Target: AsnC family transcriptional regulator from Alphaproteobacteria.

Target sequence: MAERVGSSAASCWRRVRALEAGGVLGRTVRLVDRNQVGCPVDVICQVRLKSHEEQLGAAFERFVRHQPNILDCYSMSGDWDYLLRVVAADIADYEQFLMRVLLRHEAVATASSHFALSCVKSDTALPV

Starting minibinder sequence: EDEEERRKRRAKAVREFFRRMAEFIELYRDGKMTLEEAEKYLEELEAEYYKKDPNIKLEFEFEAPDDDDDRLRLVFSFVYRKDEDDQ

In silico complex, binder last:
């Protein structure tokens, strides 16, 4: 049964809801000022695993998906296995995450942390 | 020394290192530190904490300006490698 498009506001919002349910539209998010919500620190953290065994990689990726302060994780080519973008309230908060959470994970051998001095640009929209 | 006490000692060293790093980052970001002062601070910090725990490494360098760019940049990272005994 075809849904009619565009003749009323109610019809339009039903079409948007159908696209979301079908997986065509991703979730909607609201942009926040990171300083106003208490997360002014960005760290770029690179991780090397103990080995390249598939089980270690899968376990690490599963762990990352459950960490709310890890906003991005990329599998990398080169000397490091993963690149993470980690947010924290301050450097002491990051230290606690690094030493008590990330480095305690059984798959992790080494972590390298680069502290962002400022955020020059951050954009969630893809250029179309 | 047992494993628990070694872990506590290293945790204390890392917390102190990060306290010193936090102070450095604030001064550097606010322009309150010359590049010469920044280099000296980082060299002394690395030397001090490497003696306490060789798993603590601070990697840094200053990028010299090229002929048409006068900006000198500091690039640094904190690297921690776990002991192989933790395998």
């Amino acid at each position: 049964m075809a849904e009619r498009v565009g003749s009323s506001a109610a019809s339009c919002w039903r079409r948007v809801r159908a696209l979301e349910a079908g997986g065509v539209l991703g979730r909607t998010v609201r942009l926040v000022d990171r300083n106003q919500v208490g997360c002014p620190v960005d760290v770029i953290c690179q991780v090397r695993l103990k080995s390249h065994e598939e089980q270690l990689g899968a376990a690490f990726e599963r762990f990352v998906r459950h960490q709310p302060n890890i906003l991005d994780c990329y599998s990398m080519s080169g000397d490091w296995d993963y690149l993470l973008r980690v947010v924290a309230a301050d450097i002491a908060d990051y230290e606690q995450f690094l030493m008590r959470v990330l480095l305690r994970h059984e798959a992790v051998a080494t972590a390298s942390s680069h502290f962002a001095l400022s955020c020059v640009k951050s954009d969630t929209a893809l250029p179309v | 020394e047992d494993e628990e006490e070694r872990r506590k000692r290293r945790a204390k060293a890392v917390r102190e290192f990060f306290r010193r790093m936090a102070e450095f980052i604030e001064l550097y970001r606010d322009g309150k530190m010359t590049l010469e002062e920044a280099e000296k601070y980082l060299e002394e910090l690395e030397a001090e904490y490497y003696k306490k725990d060789p798993n603590i490494k601070l990697e840094f360098e200053f990028e010299a300006p090229d002929d048409d760019d006068d900006r000198l940049r500091l690039v640094f990272s904190f690297v921690y490698r776990k002991d192989e005994d933790d395998q």

All structures and binding outcomes described here came from computational prediction, and none was measured.

## Candidate 1

The binder received p.Phe18Asn/p.Lys82Tyr. Phe18, in its first helix, had rested against target Ile91, Tyr94, Glu95 and Phe115. Lys82, in a loop, had hydrogen-bonded to the backbone of target Leu103, His105, Val108 and Ala109, close to the like charge of target Lys50.

The pair was predicted to impair binding severely, and the starting sequence remained the working design. No reliable binding arrangement emerged. Lost aromatic packing, lost lysine hydrogen bonds or both could have been responsible.

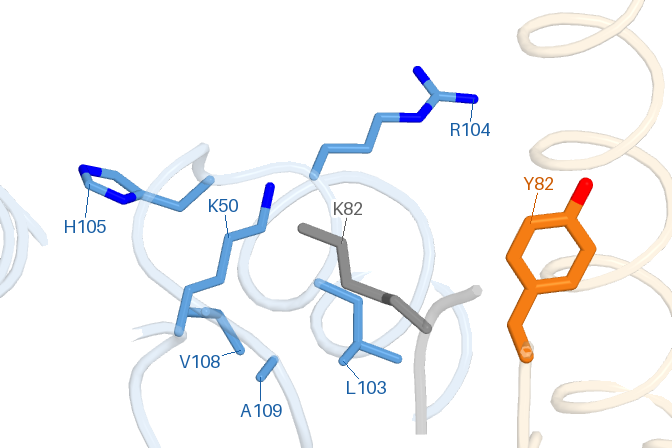
The p.Lys82Tyr site, with the old side chain in gray, the new one in orange, and target residues including Lys50, Leu103, His105 and Val108 in blue. These views use one predicted model apiece and draw its polar contacts as dashes; only those that persist from model to model count as bonds in the text.

## Candidate 2

In the binder's second strand, p.Ser77Leu/p.Phe78Gln changed two neighbours. Ser77 had touched target His114, while Phe78 had packed against target Leu98 and paired its backbone with target Ser113.

The modelled interaction became much weaker, and the mutations were dropped. The binder could not be placed with confidence. Polar glutamine was probably a poor partner for Leu98, although its effect was not isolated.

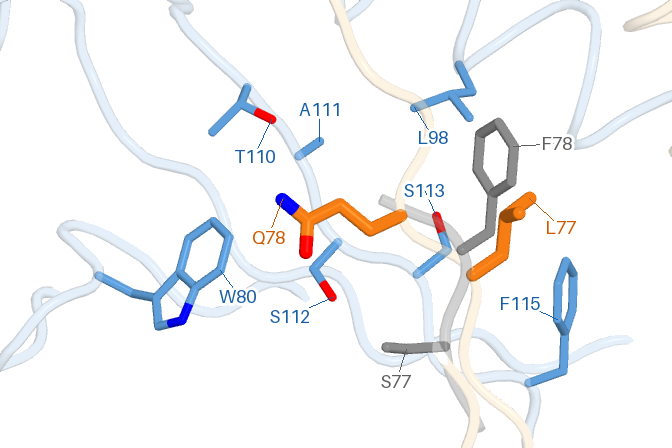
The p.Ser77Leu/p.Phe78Gln sites with target residues including Leu98, Ser112, Ser113 and Phe115.

## Candidate 3

Both mutations in p.Arg7Lys/p.Ile25Tyr lay in the binder's first helix. Arg7 had made no lasting target contact, whereas Ile25 had sat against target Ile91 and Phe115.

This candidate was expected to reduce affinity and was not kept. Tyr25 retained Ile91 but exchanged Phe115 for target Leu117. Binder Leu74 also reached Leu117, and binder Phe76 gained a backbone hydrogen bond to Phe115, while binder Val14 lost target Glu95. The bulkier tyrosine may have disturbed the seating of the helix.

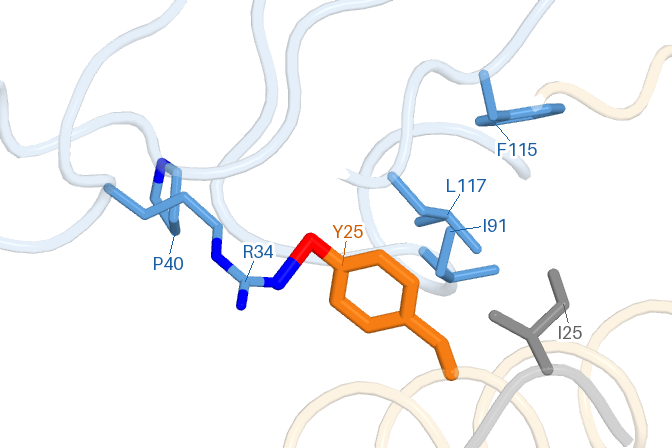
The p.Ile25Tyr site with target residues including Ile91, Phe115 and Leu117.

## Candidate 4

With p.Phe18Glu/p.Asp86Glu, the binder exchanged the ring that had contacted target Ile91, Tyr94, Glu95 and Phe115, along with a loop aspartate that had only grazed target Lys50.

A large loss of affinity was predicted, so the working design stood. No dependable complex was obtained. Plausibly, a carboxylate at position 18 suited neither the hydrophobic patch nor the negative charge of Glu95.

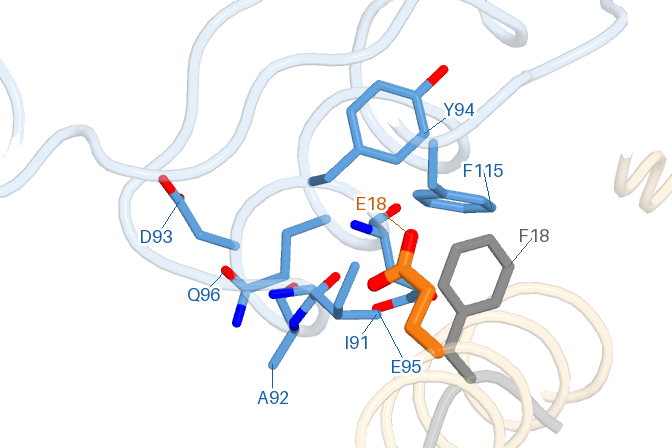
The p.Phe18Glu site with target residues including Ile91, Tyr94, Glu95 and Phe115.

## Candidate 5

The mutations p.Ile25Met/p.Gln87Leu replaced the helix residue lying against target Ile91 and Phe115, and the binder's terminal residue, which had brushed target Lys50.

The modelled interaction got weaker, and neither was retained. Met25 kept both partners, Leu87 made no persistent contact, and binder Arg81 lost target Thr110. These small changes did not clearly explain the result, though flexible methionine may have packed less well than branched isoleucine.

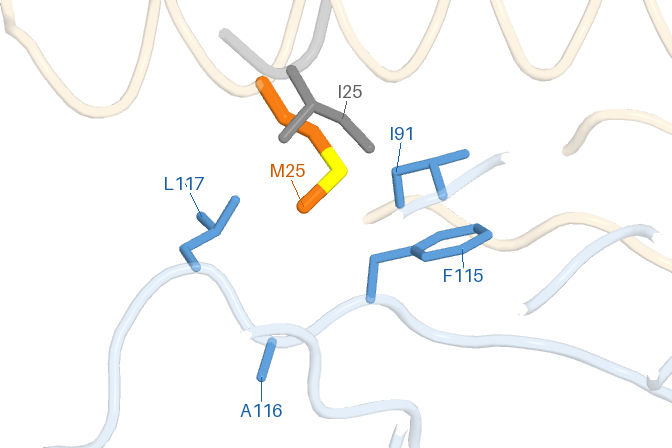
The p.Ile25Met site beside target Ile91, Phe115, Ala116 and Leu117.

## Candidate 6

This candidate carried p.Arg29Ser/p.Val79Thr. Arg29, in the binder's first helix, had made only glancing contact with target Leu117. Val79, in the second strand, had leaned on target Ser112.

The pair was predicted to improve binding and entered the working design. Thr79 kept the Ser112 packing and added a hydrogen bond to it, while Ser29 just reached target Cys119. The binder shifted: its Ile25 met target Leu117, its Leu74 paired backbones with that residue, and its Arg71 met target Val120. Contacts from binder Val14, Ala22 and Arg81 to target Glu95, Ile91 and Thr110, respectively, were lost. Threonine likely suited the serine by offering a hydroxyl on a valine-like shape, but either mutation could have contributed.

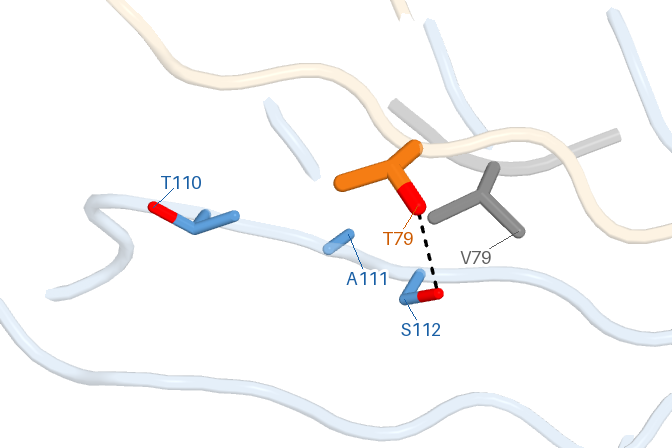
The p.Val79Thr site alongside target Thr110, Ala111 and Ser112.

## Candidate 7

The binder's second strand took p.Phe78Lys/p.Arg81Gln. Phe78 had contacted target Leu98 and the backbone of target Ser113, while Arg81 had only skimmed target Ala109 and Thr110.

The changes were expected to reduce affinity sharply and were discarded. The prediction gave no trustworthy placement. Putting a charge where a ring had covered leucine was the likelier cause.

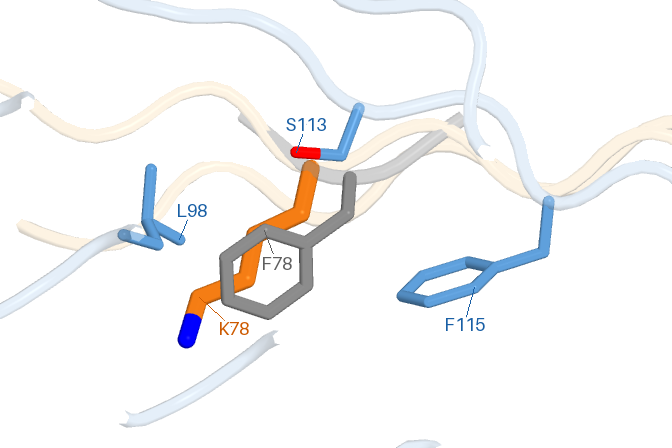
The p.Phe78Lys site with target Leu98, Ser113 and Phe115.

## Candidate 8

In p.Phe78Arg/p.Asp85Glu, the binder's ring against target Leu98 was replaced together with a loop residue that had no regular target partner.

Binding was predicted to be greatly impaired, leaving the working design unchanged. The bound position was again uncertain. Glutamine, lysine and arginine at position 78 had now accompanied similar losses, suggesting a need for hydrophobic packing there, although each came with another mutation.

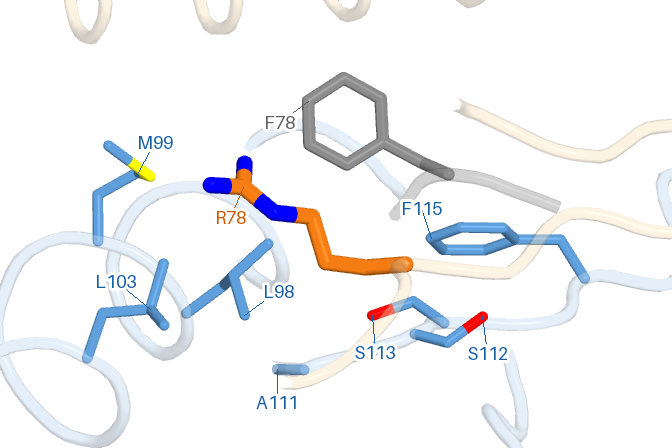
The p.Phe78Arg site with target residues including Leu98, Met99, Ser113 and Phe115.

## Candidate 9

Next came p.Phe76Tyr/p.Lys82Ile. Phe76, in the binder's second strand, had touched target Phe115 and Leu117 and shared a backbone hydrogen bond with Phe115. Lys82 had bonded to the target backbone at Leu103, His105, Val108 and Ala109.

The modelled interaction weakened greatly, and the candidate was set aside. No contacts could be assigned reliably. Isoleucine lacks an amino group to offer backbone carbonyls, which may have mattered, but a cost from the tyrosine hydroxyl could not be excluded.

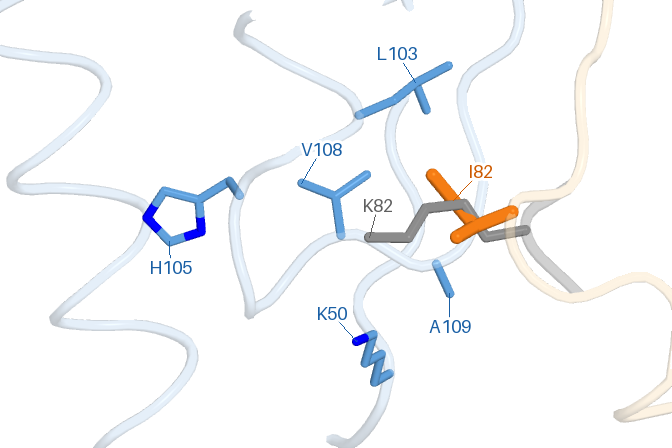
The p.Lys82Ile site among target Lys50, Leu103, His105, Val108 and Ala109.

## Candidate 10

The pair p.Glu61Leu/p.Arg71His altered a residue in the binder's first strand that had no stable target contact, and a loop arginine that had rested on target Val120.

Predicted binding was essentially unchanged, and the working design stayed as it was. In a shifted arrangement, Leu61 grazed target Glu20, His71 lay against target Cys119, and binder Lys82 lost its packing against target Val108. The particular contacts at this edge of the interface appeared to matter little.

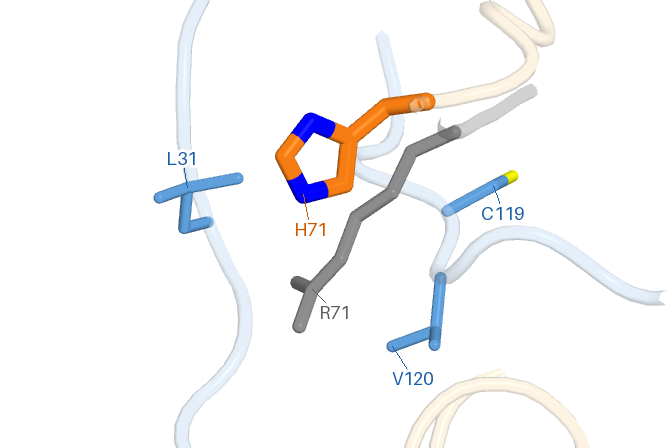
The p.Arg71His site near target Leu31, Cys119 and Val120.

## Candidate 11

This candidate combined p.Glu63Arg/p.Lys82Tyr. Glu63, in the binder's first strand, had not consistently touched the target. Lys82 had supplied its hydrogen bonds to the target backbone and packed against target Leu103 and Val108.

Affinity was expected to fall steeply, and both mutations were dropped. No convincing bound arrangement appeared. Since position 63 lay outside the interface, loss of the lysine was the more probable cause, even though it removed a positive charge near target Lys50.

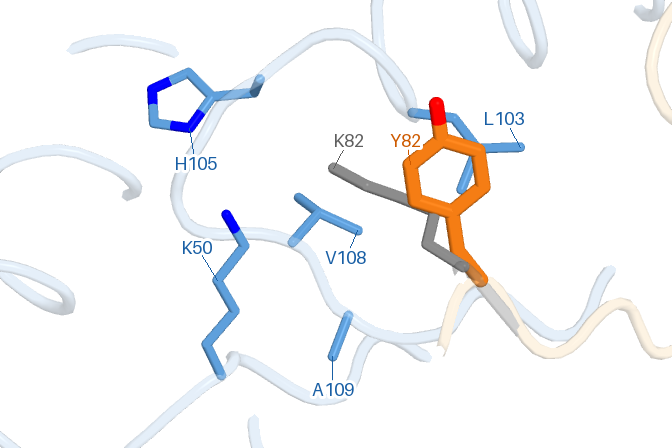
The p.Lys82Tyr site with target Lys50, Leu103, His105, Val108 and Ala109.

## Candidate 12

The mutations p.Tyr80Met/p.Lys82Tyr affected the binder's second strand and the following loop. Tyr80 had covered target Met99 and Leu103 and paired backbones with target Ala111. Lys82 had engaged target Leu103, His105, Val108 and Ala109.

They were predicted to impair binding heavily and were not carried forward. The complex was too uncertain to interpret. Every candidate lacking Lys82 had fared similarly, so this one revealed little about methionine at position 80.

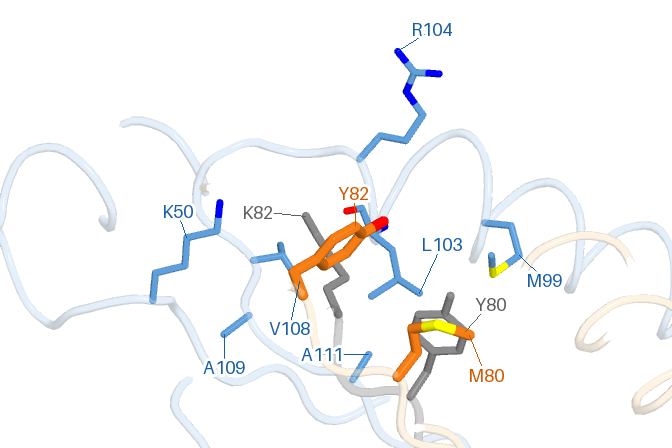
The p.Tyr80Met/p.Lys82Tyr sites with target residues including Met99, Leu103, Val108 and Ala111.

## Candidate 13

The binder received p.Glu26Ser/p.Phe76Trp. Glu26, in the first helix, had lacked a steady target partner. Phe76 had packed against target Phe115 and Leu117, with a backbone hydrogen bond to Phe115.

The modelled interaction got stronger, and this became the working design. Trp76 preserved both interactions with Phe115 and touched target Ile91 in place of Leu117. Binder Ala22 regained Ile91, binder Arg71 lost target Val120, and Ser26 stayed off the interface. The larger indole probably filled the hydrophobic space by Ile91 and Phe115 better, though an indirect effect of Ser26 remained possible.

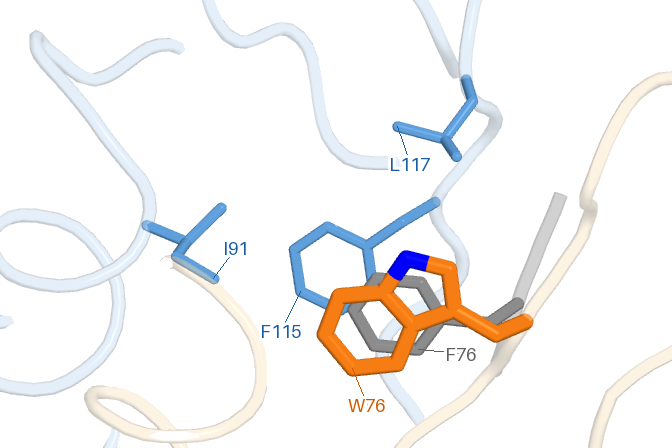
The p.Phe76Trp site beside target Ile91, Phe115 and Leu117.

## Candidate 14

In p.Phe18Leu/p.Thr79Gln, the binder's helix gave up the ring contacting target Ile91, Glu95 and Phe115, and its strand exchanged the threonine hydrogen-bonded to target Ser112.

The pair was expected to reduce affinity greatly and was rejected. No well-defined complex resulted. Leucine, although hydrophobic, may have been too small to replace the ring, or glutamine too long to meet the serine.

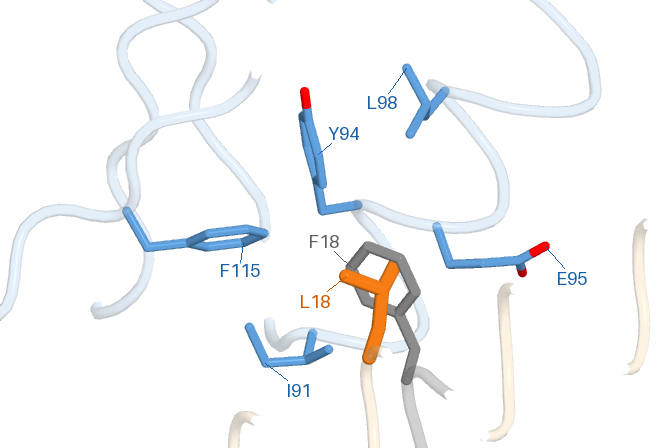
The p.Phe18Leu site with target Ile91, Tyr94, Glu95, Leu98 and Phe115.

## Candidate 15

The mutations were p.Leu72His/p.Ser77Ile. Leu72, in a binder loop, had made no sustained target contact, and Ser77, in the second strand, had lain against target His114.

Together they were expected to enhance affinity, and both joined the working design. Ile77 still contacted His114, His72 found no steady partner, and binder Trp76 lost its backbone hydrogen bond to target Phe115. The contacts alone did not explain the gain. Isoleucine favors strands and may also have covered more of the histidine ring. The result hinted that the loss in candidate 2 owed more to Gln78 than to a hydrophobic residue at 77.

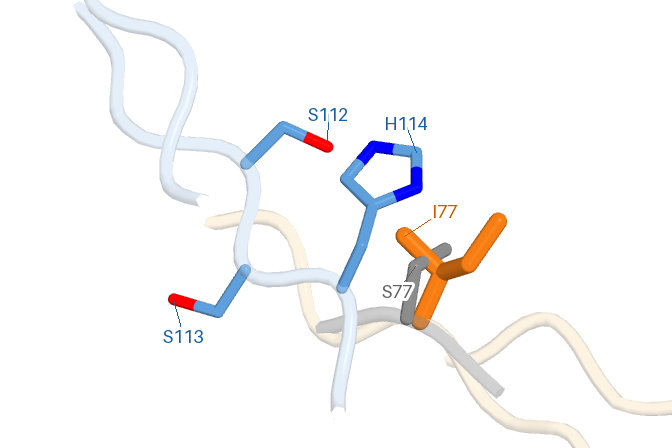
The p.Ser77Ile site alongside target Ser112, Ser113 and His114.

## Candidate 16

With p.Ala38Phe/p.Trp76Phe, the changes fell on an alanine in the binder's second helix, which had no lasting target contact, and on the tryptophan lying against target Ile91 and Phe115.

The modelled interaction became far weaker, so the working design was retained. The binder shifted, and neither its Phe76 nor its Ala22 reached Ile91. Phe76 still packed against Phe115, and backbone hydrogen bonds returned from Phe76 to Phe115 and from binder Leu74 to target Leu117. Lost Ile91 packing plausibly contributed, but bulky Phe38, still off the interface, could also have disturbed the binder's fold.

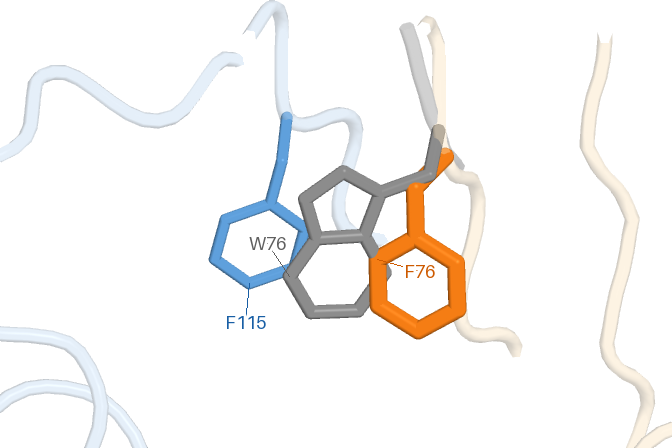
The p.Trp76Phe site next to target Phe115.

## Candidate 17

This candidate carried p.Phe18Asn/p.Thr79Trp. Binder Phe18 had sat against target Ile91, Glu95 and Phe115, and binder Thr79 had touched and hydrogen-bonded to target Ser112.

The mutations were predicted to impair binding severely and were not adopted. The binder had no reliable position on the target. A small polar residue on the hydrophobic patch and a large ring opposite serine were both plausible mismatches.

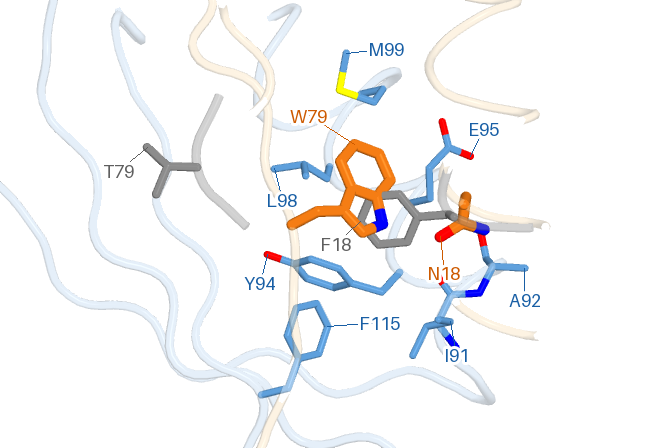
The p.Phe18Asn/p.Thr79Trp sites with target residues including Ile91, Tyr94, Glu95 and Phe115.

## The resulting design

Candidate 15 was the best overall, and its modelled interaction was far stronger than that of the start, with a confidently predicted interface. It carried p.Glu26Ser/p.Arg29Ser/p.Leu72His/p.Phe76Trp/p.Ser77Ile/p.Val79Thr.

Final sequence: EDEEERRKRRAKAVREFFRRMAEFISLYSDGKMTLEEAEKYLEELEAEYYKKDPNIKLEFEFEAPDDDDDRHRLVWIFTYRKDEDDQ

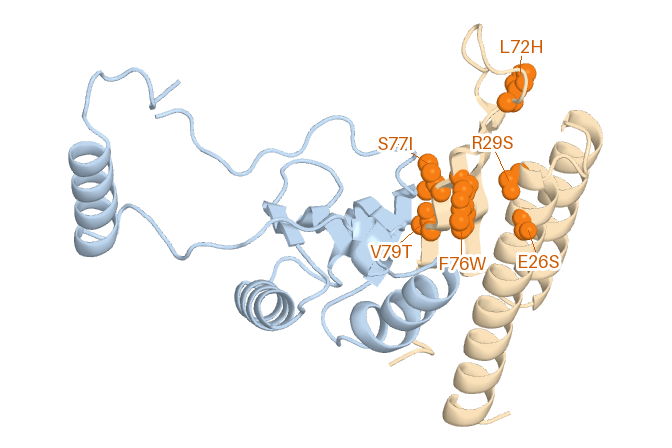
The whole final complex, with the target in pale blue, the binder in pale orange, and side chains that differ from the start as orange spheres.

## What the predictions favored

The predictions favored a binder whose second strand and following loop paired with the target's strand, through backbone hydrogen bonds from Phe78, Tyr80 and Lys82 to target Ser113, Ala111 and Ala109. Aromatic side chains covered the adjacent hydrophobic surface: binder Phe18 and Trp76 on target Ile91 and Phe115, Phe78 on target Leu98, and Tyr80 on target Met99 and Leu103. On the strand's other face, the preferred designs had isoleucine at 77 against target His114 and a small hydrogen-bonding threonine at 79 against target Ser112. Lysine was favored at 82, where it reached the target backbone despite the nearby target Lys50.

The predictions argued against polar or charged residues at binder positions 18 and 78, tyrosine or isoleucine at 82 and, less strongly, tyrosine or methionine in place of Ile25. Leucine at 18, larger residues at 79 and a return to phenylalanine at 76 also appeared only in candidates with much weaker predicted binding. Because mutations always came in pairs, each preference for a single position remained an inference.